The site on this GRAM domain-containing protein posed a mixed chemical problem. One part was a greasy loop, rich in leucine, with exposed phenylalanines nearby. The other was a stretch of strands and loops presenting lysine, asparagine, serine and histidine. A binder had to cover the hydrocarbon while giving partners to the polar groups it buried.

The target sequence was: MTEEYEYEGKANLFKGFESTGGKLYLTKRALIHRPHKGNFQRGETIIALKEISDVTTRNTLLLVPNGLLVTSTDGETYKLVVEKRETWVEKINLLRKQH

The starting binder, a nanobody of 126 residues, was: EVQLQASGGGLVQAGGSLRLSCAASGRTSNIIAMAWFRQAPGKEREFVTAISWRTGRTSYTDSVKGRFTISRDNAKNTVYLEMNSLKPEDTAVYYCATLSYSDDGRSLVGDIKTYWGQGTQVTVSS

Predicted structure:
Amino acid sequence: MTEEYEYEGKANLFKGFESTGGKLYLTKRALIHRPHKGNFQRGETIIALKEISDVTTRNTLLLVPNGLLVTSTDGETYKLVVEKRETWVEKINLLRKQH
Amino acid sequence: EVQLQASGGGLVQAGGSLRLSCAASGRTSNIIAMAWFRQAPGKEREFVTAISWRTGRTSYTDSVKGRFTISRDNAKNTVYLEMNSLKPEDTAVYYCATLSYSDDGRSLVGDIKTYWGQGTQVTVSS
Repeated sequence: MTEEYEYEGKANLFKGFESTGGKLYLTKRALIHRPHKGNFQRGETIIALKEISDVTTRNTLLLVPNGLLVTSTDGETYKLVVEKRETWVEKINLLRKQH
Repeated sequence: EVQLQASGGGLVQAGGSLRLSCAASGRTSNIIAMAWFRQAPGKEREFVTAISWRTGRTSYTDSVKGRFTISRDNAKNTVYLEMNSLKPEDTAVYYCATLSYSDDGRSLVGDIKTYWGQGTQVTVSS
């Protein structure tokens, strides 16, 4: 049985200046980006909540208020564009701090 | 879906000015913002400035504030970069880019893509 999702929504994941459209899922253990089927991008990106050191909002191009910045404990960063980004920040921080 | 044509680069002495332009064609109704990036030899491409397509609000990286101005011409689907008080450190290939909603047949409505123009060389000599 796969995990139950705590929250989900449409999300673009940026690698450098290129993005991959898909969906972002929050479980009790991970933040998961799944590209749309048939996308030329790589498969899923999985970030264990225990390996997240910071989640903040981020303005794309220093201008468009639509983004998140997720920083892992190894210094890797993940730039995401989402709707309701403050809700994403709250939910991710709530769950990651419980572990 | 969006094609970008940048122009206006060249060689200029320090303290001089240049104006770059970038014309957008194709599905221009999908543009969220247009931006200028630059890449100096041996360095990574970096953000310079952007303008929101809907609101006209602008943003600038710190090193160009007060010297560079981005603007747009709605009728021509064109953005401009006015570069004043140019320094040798501004030497780079300048790229126009869009942040746009994608409709490439593989993405759901609301997916975002970055589209890039060809670069234009700006060289600032002492």

Numbering runs sequentially along each chain and follows no antibody scheme. All structures and outcomes here came from computational prediction, and none was confirmed by experiment.

In the starting model, the binder's A35, F37, F47 and A50 surrounded target L61, while its F37, R45 and W116 lay against target F17. CDR3 ran along the polar region, making backbone hydrogen bonds to the target's K10, N12 and S19. Each design was built on the best one so far, the incumbent, and compared with it.

The first design, G110L + I112V + T114L in CDR3, is written in mutation form as G110→L + I112→V + T114→L, and its predicted effect on binding was favorable. Glycine 110 had only grazed target K10 and N12, whereas leucine made a backbone hydrogen bond to K10. Valine at 112 kept the isoleucine's backbone bonds to target N12 and S19 and its packing on V81, giving up the packing on N12. At 114, a hydrogen bond to the backbone of target F17 was traded for leucine packing against that residue.

Some packing on target L63, F14 and H36 was lost elsewhere. A less flexible loop and better cover for an exposed phenylalanine could both have helped, but no single mutation could be credited. All three were carried forward.

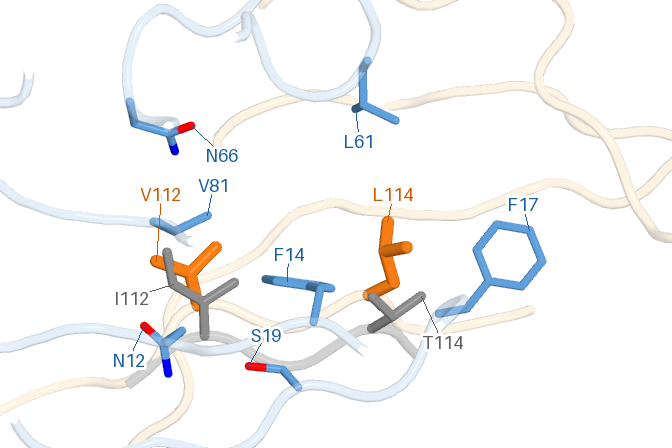
I112→V and T114→L near target N12, F14, F17, S19 and V81, with old side chains in gray, new ones in orange and target residues in blue. These views use one predicted model apiece and draw its polar contacts as dashes; the text follows the consensus of the predictions, so the two can differ.

Bearing S52→W in CDR2, the binder was predicted to hold the target about as strongly as before. The serine had hardly reached target L63, and the tryptophan packed on both L63 and P65. Why the added contact brought no gain was not evident, and the incumbent kept its serine.

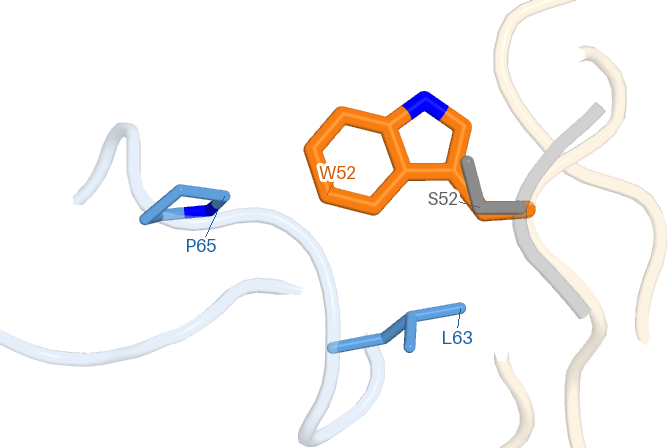
S52→W beside target L63 and P65.

With V109→E in CDR3, the modelled binding strengthened. Glutamate packed on target K10 just as valine had, so the informative changes lay elsewhere: binder D111 gained a salt bridge to K10, and binder R106 came to rest on target G38. The new carboxylate did not itself form a bridge. It may have made the surroundings of the lysine more hospitable, or helped the loop settle so that D111 could reach it. This design became the incumbent.

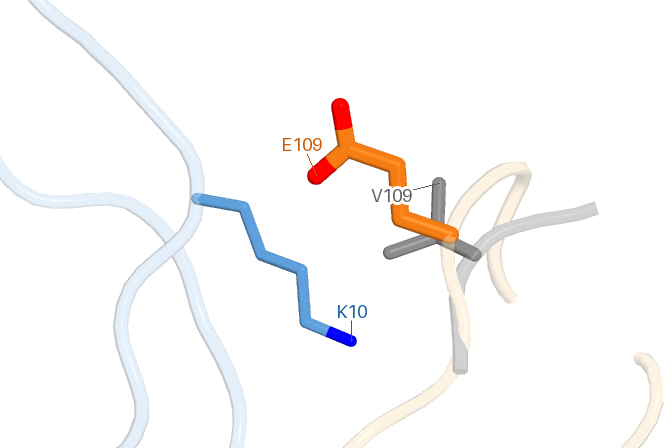
V109→E next to target K10.

The combination L110→I + D111→N + L114→P reduced predicted binding sharply. The pose shifted, and residue 110 left its backbone bond with target K10 to pack on F14. Asparagine at 111 kept neither the salt bridge to K10 nor the hydrogen bond to target H36, and proline at 114 lost the leucine's packing on target F14 and F17. Binder I32, R106 and S107 also lost their contacts. Removing a charge while constraining the backbone with proline plausibly unseated CDR3, though the blame could not be divided. The design was discarded.

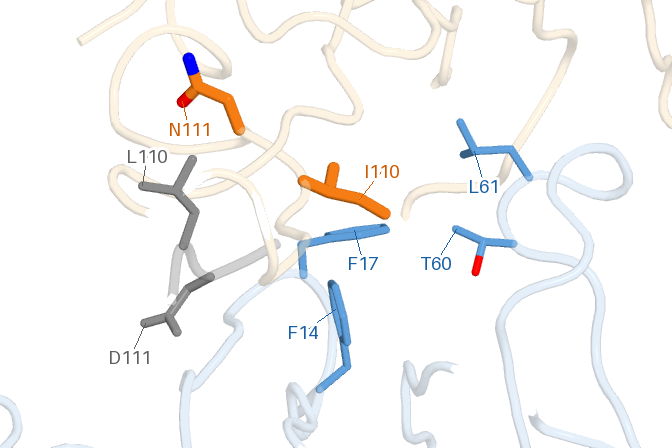
D111→N and L110→I, with the old binder laid onto the new pose, near target F14, F17, T60 and L61.

Taken alone, D111→N had an unfavorable computed effect. Asparagine is nearly the same shape as aspartate, and it preserved the hydrogen bond to target H36, but a neutral amide cannot form a salt bridge with K10. That made this a fairly clean argument for the negative charge, and D111 stayed.

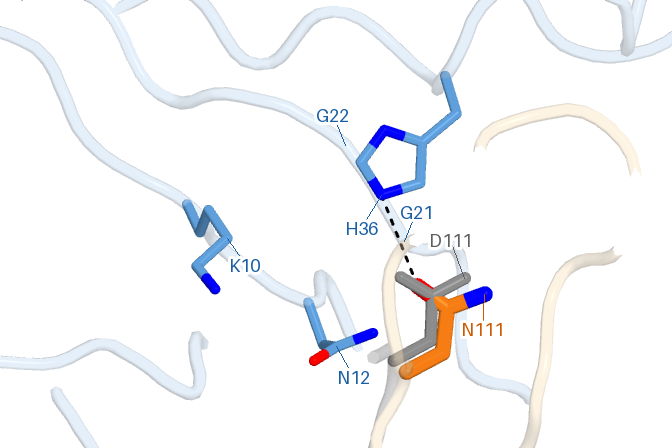
D111→N among target K10, N12, G21, G22 and H36.

Carrying L99→D + R106→Y + D111→E, the binder was expected to bind far less strongly. No reliable pose emerged, so only the old contacts could be read. In the incumbent, L99 of CDR3 packed on target T60, L61 and V64, an unwelcoming place for a carboxylate. Tyrosine replaced the arginine lying on target G38, and glutamate kept the charge at 111 but lengthened the side chain serving K10 and H36. Burying a charge at 99 seemed the likeliest problem, without being isolated. None of these mutations was kept.

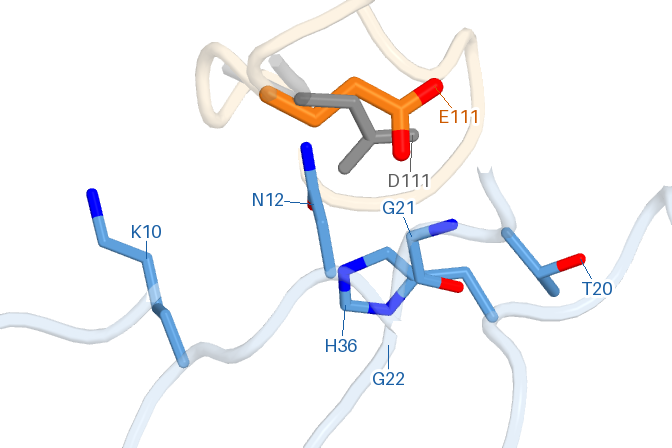
D111→E with target K10, N12, G21 and H36.

When I32→L was applied in CDR1, the predicted interaction weakened. Isoleucine had packed on target V64, while its isomer found no stable contact. Binder S52 picked up packing on target L63, but the salt bridge from D111 to K10 disappeared. The branch point of the side chain apparently mattered for reaching V64, although that did not explain the lost bridge. Isoleucine was retained.

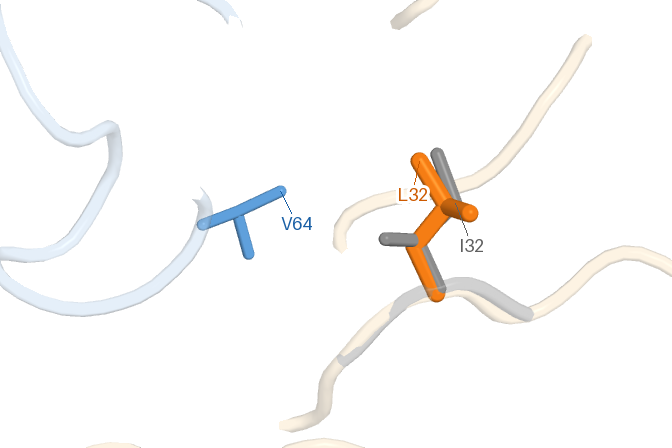
I32→L opposite target V64.

What A50→P + L99→T + L110→F did to computed binding was to cut it severely. The model could not place this binder with confidence. A50 in CDR2 and L99 had both touched target L61, so proline and a smaller, polar threonine altered two walls around the same leucine. Phenylalanine added bulk where L110 had made its backbone bond to target K10. Any of these could have been damaging, and the incumbent stood.

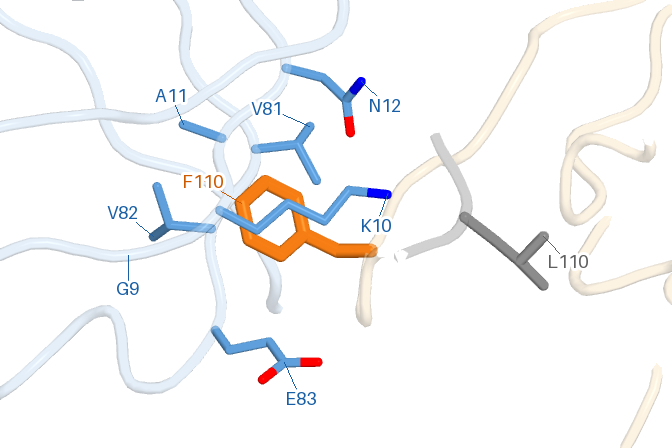
L110→F, with the variant laid onto the earlier design's pose, near target K10, N12, V81 and E83.

For R106→I + E109→D + V112→A, all in CDR3, the predicted effect was strongly unfavorable. Aspartate at 109 did form a salt bridge with target K10, but D111 lost its own, while gaining packing on target N12, and L110 lost its backbone bond. Alanine at 112 kept the backbone bond to N12 but neither the bond to target S19 nor the packing on V81. Isoleucine at 106 left target G38. A new ion pair evidently did not make up for a loop that was less well seated, and the design was dropped.

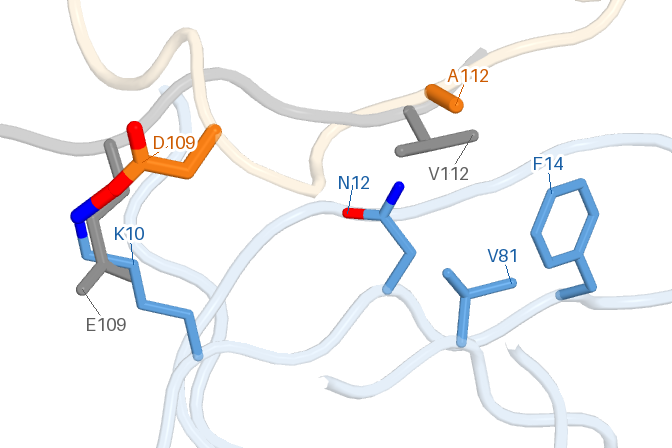
V112→A and E109→D near target K10, N12, F14 and V81.

Bearing S52→D + S59→G + L110→V, the nanobody bound less strongly in the model. Aspartate at 52 only brushed target L63 and V64. In CDR2, S59 had hydrogen-bonded to the backbone of target L61 and packed on L62 and L63, and glycine kept just a faint touch on L63. Valine at 110 lost the backbone bond to target K10, and the contacts of binder R106 and S107 and the D111 salt bridge went too. Both regions of the interface had loosened, so the cause was ambiguous. Nothing was carried forward.

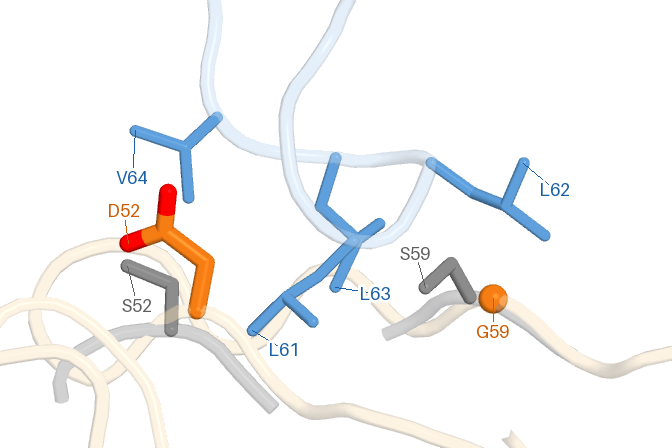
S59→G and S52→D along target L61, L62, L63 and V64.

With R57→I + R106→K + V112→F, binding was expected to weaken greatly. Isoleucine at 57 in CDR2 packed on target L63, which arginine had scarcely met, while lysine at 106 failed to hold target G38. Phenylalanine at 112 packed on target N66 and V81 and kept the backbone bond to S19, but lost the one to N12. The L110 backbone bond and D111 salt bridge to target K10 also vanished. Taken with the alanine variant, this suggested that a medium-sized side chain at 112 let the backbone lie properly against the strands, though neither was tested alone. The incumbent remained.

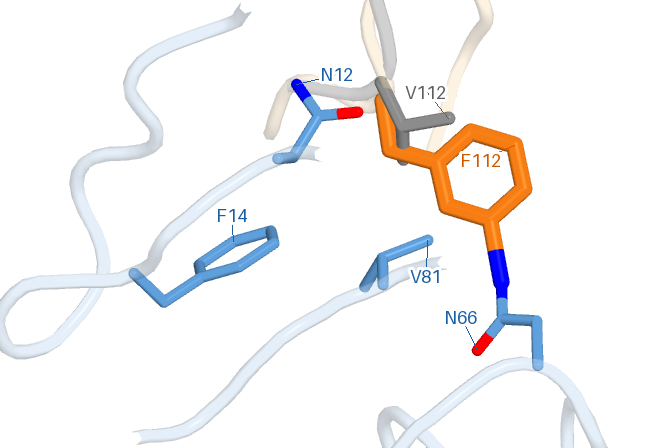
V112→F among target N12, F14, N66 and V81.

The single mutation L99→N lowered predicted binding steeply. Leucine had packed on target T60, L61 and V64, and asparagine only skimmed them. The two side chains branch alike, but an amide is a poor substitute for hydrocarbon against a largely nonpolar patch. This isolated the importance of L99 and offered a sufficient explanation for the earlier designs with aspartate or threonine there. Leucine stayed.

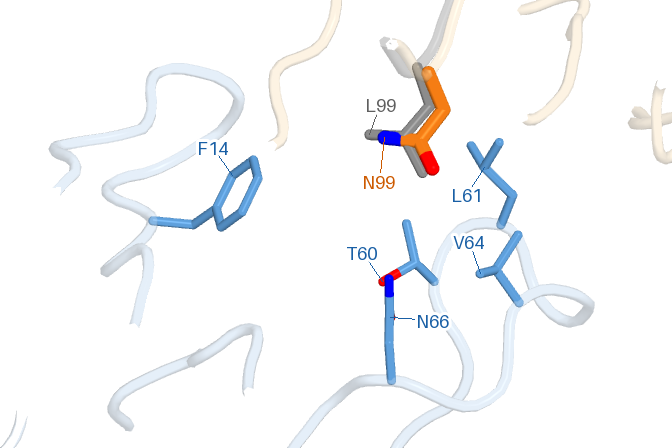
L99→N facing target T60, L61 and V64.

The computed effect of S59→R + L99→A + S107→T was markedly unfavorable. There was no trustworthy pose to inspect. Arginine replaced the small hydroxyl that had bonded to the backbone of target L61, and threonine added a methyl where S107 of CDR3 had rested on target H36. Alanine at 99 was nonpolar but presumably too short to fill the leucine's space, in keeping with a need for bulk as well as hydrophobicity. The other mutations may have contributed, and all were rejected.

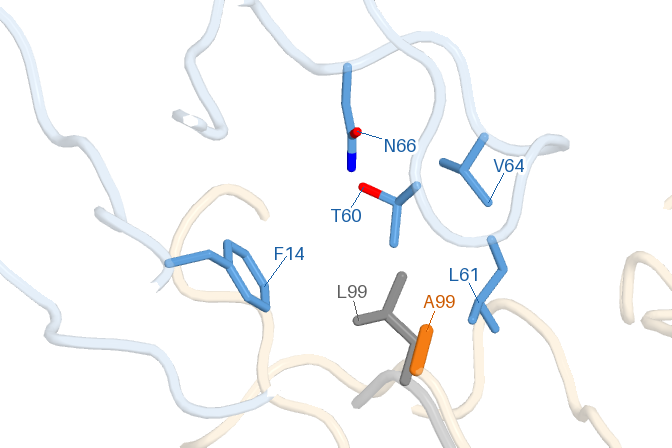
L99→A near target F14, T60, L61 and V64.

Bearing only L110→I, the binder was predicted to hold the target less strongly. Residue 110 lost its backbone bond to target K10 and made no lasting contact. The D111 salt bridge went as well, along with the packing of R106 on target G38 and of S107 on target H36. Since leucine's own contact was through the main chain, its side chain probably served to shape the loop, a job that even its isomer did not reproduce. L110 was kept.

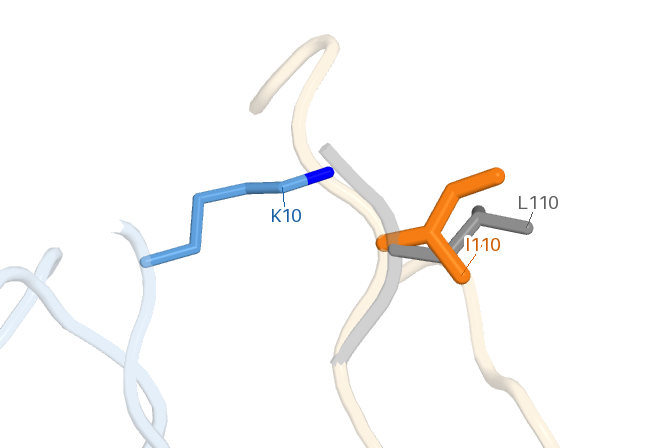
L110→I beside target K10.

When R106→K + L110→D + K113→Y was introduced, the modelled interaction weakened. Tyrosine at 113 in CDR3 packed on target S19, which lysine had barely approached. However, lysine at 106 again lost target G38, and aspartate at 110 merely grazed target K10 despite its complementary charge. The S107 contact and the D111 salt bridge were lost. The pattern resembled those with isoleucine or valine at 110, hinting that the missing leucine mattered more than what replaced it. The incumbent was unchanged.

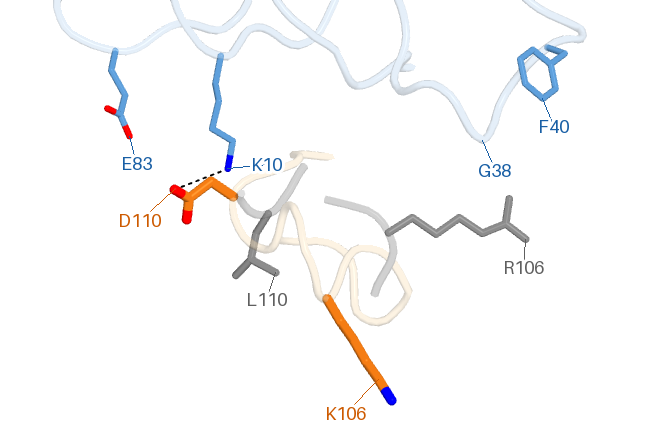
L110→D and R106→K near target K10, G38, F40 and E83.

What S52→G did to predicted binding was essentially nothing. Glycine, like serine, made only glancing contact with target L63. With both the smallest and the largest side chain tolerated, position 52 appeared to be peripheral. Serine remained.

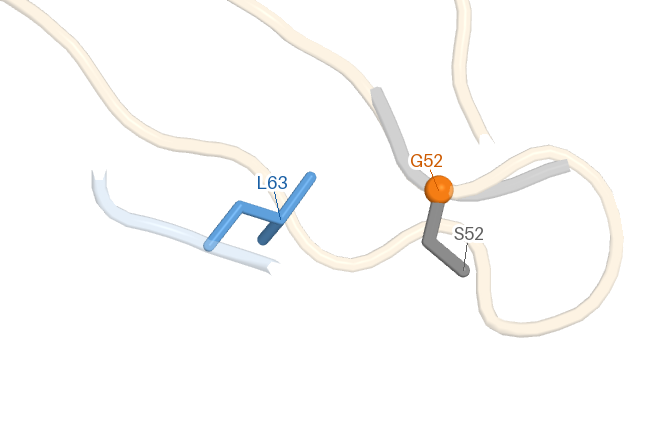
S52→G next to target L63.

For S59→A + S107→T + D111→T, the predicted effect was a large loss. Alanine at 59 still packed on target L62 and L63 but had no hydroxyl for the backbone of L61. Threonine at 107 lost target H36, and threonine at 111 packed on target G21 in place of the bonds to K10 and H36. L110 lost its backbone bond, while binder S52 gained packing on L63. Several polar anchors had probably been exchanged for less useful packing, and the design was set aside.

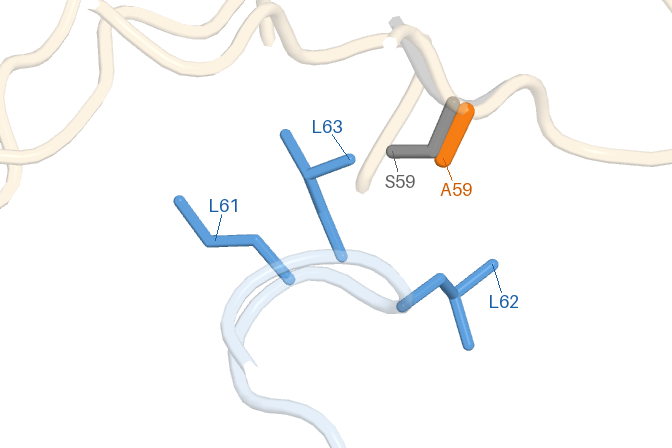
S59→A against target L61, L62 and L63.

The best design overall therefore carried V109→E + G110→L + I112→V + T114→L, all in CDR3. It was predicted to bind far better than the starting nanobody, with a confidently modelled interface.

Its sequence was: EVQLQASGGGLVQAGGSLRLSCAASGRTSNIIAMAWFRQAPGKEREFVTAISWRTGRTSYTDSVKGRFTISRDNAKNTVYLEMNSLKPEDTAVYYCATLSYSDDGRSLELDVKLYWGQGTQVTVSS

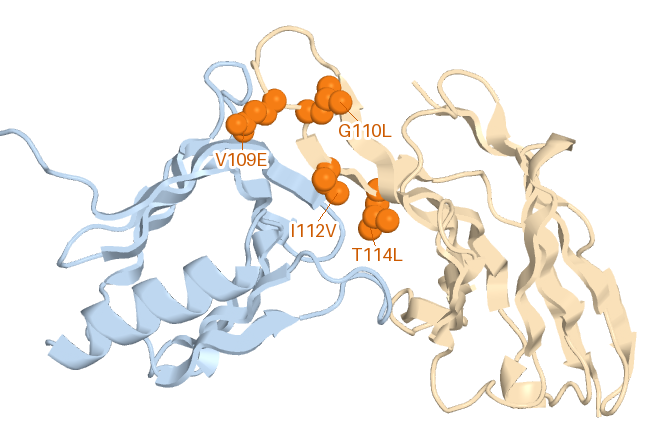
The whole final complex, with the target in pale blue, the binder in pale orange and the side chains that differ from the start as orange spheres.

The predictions favored a binder that enclosed the target's greasy loop with well-fitted hydrocarbon. Leucine at binder position 99 against target T60, L61 and V64 had the strongest support, and isoleucine at 32 was preferred against V64. The binder's A35, F37, F47 and A50 completed the enclosure of L61, with the hydroxyl of S59 bonded to its backbone. Binder F37, R45, L114 and W116 covered target F17. These latter roles rested on modelled contacts, since none was tested by a single mutation.

On the polar side, the predictions favored an aspartate at binder 111 for target K10 and H36, a glutamate at 109, and a leucine at 110 with its backbone bonded to K10. Less certainly, they favored valine at 112, packed on target V81 with its backbone paired to N12 and S19, and the retention of R106 and S107 against target G38 and H36. They argued against polar or small residues at 99, a neutral residue at 111, and even isomeric swaps at 32 and 110. Position 52 offered freedom but no gain, and new contacts did not pay in any design that lost the hold on K10.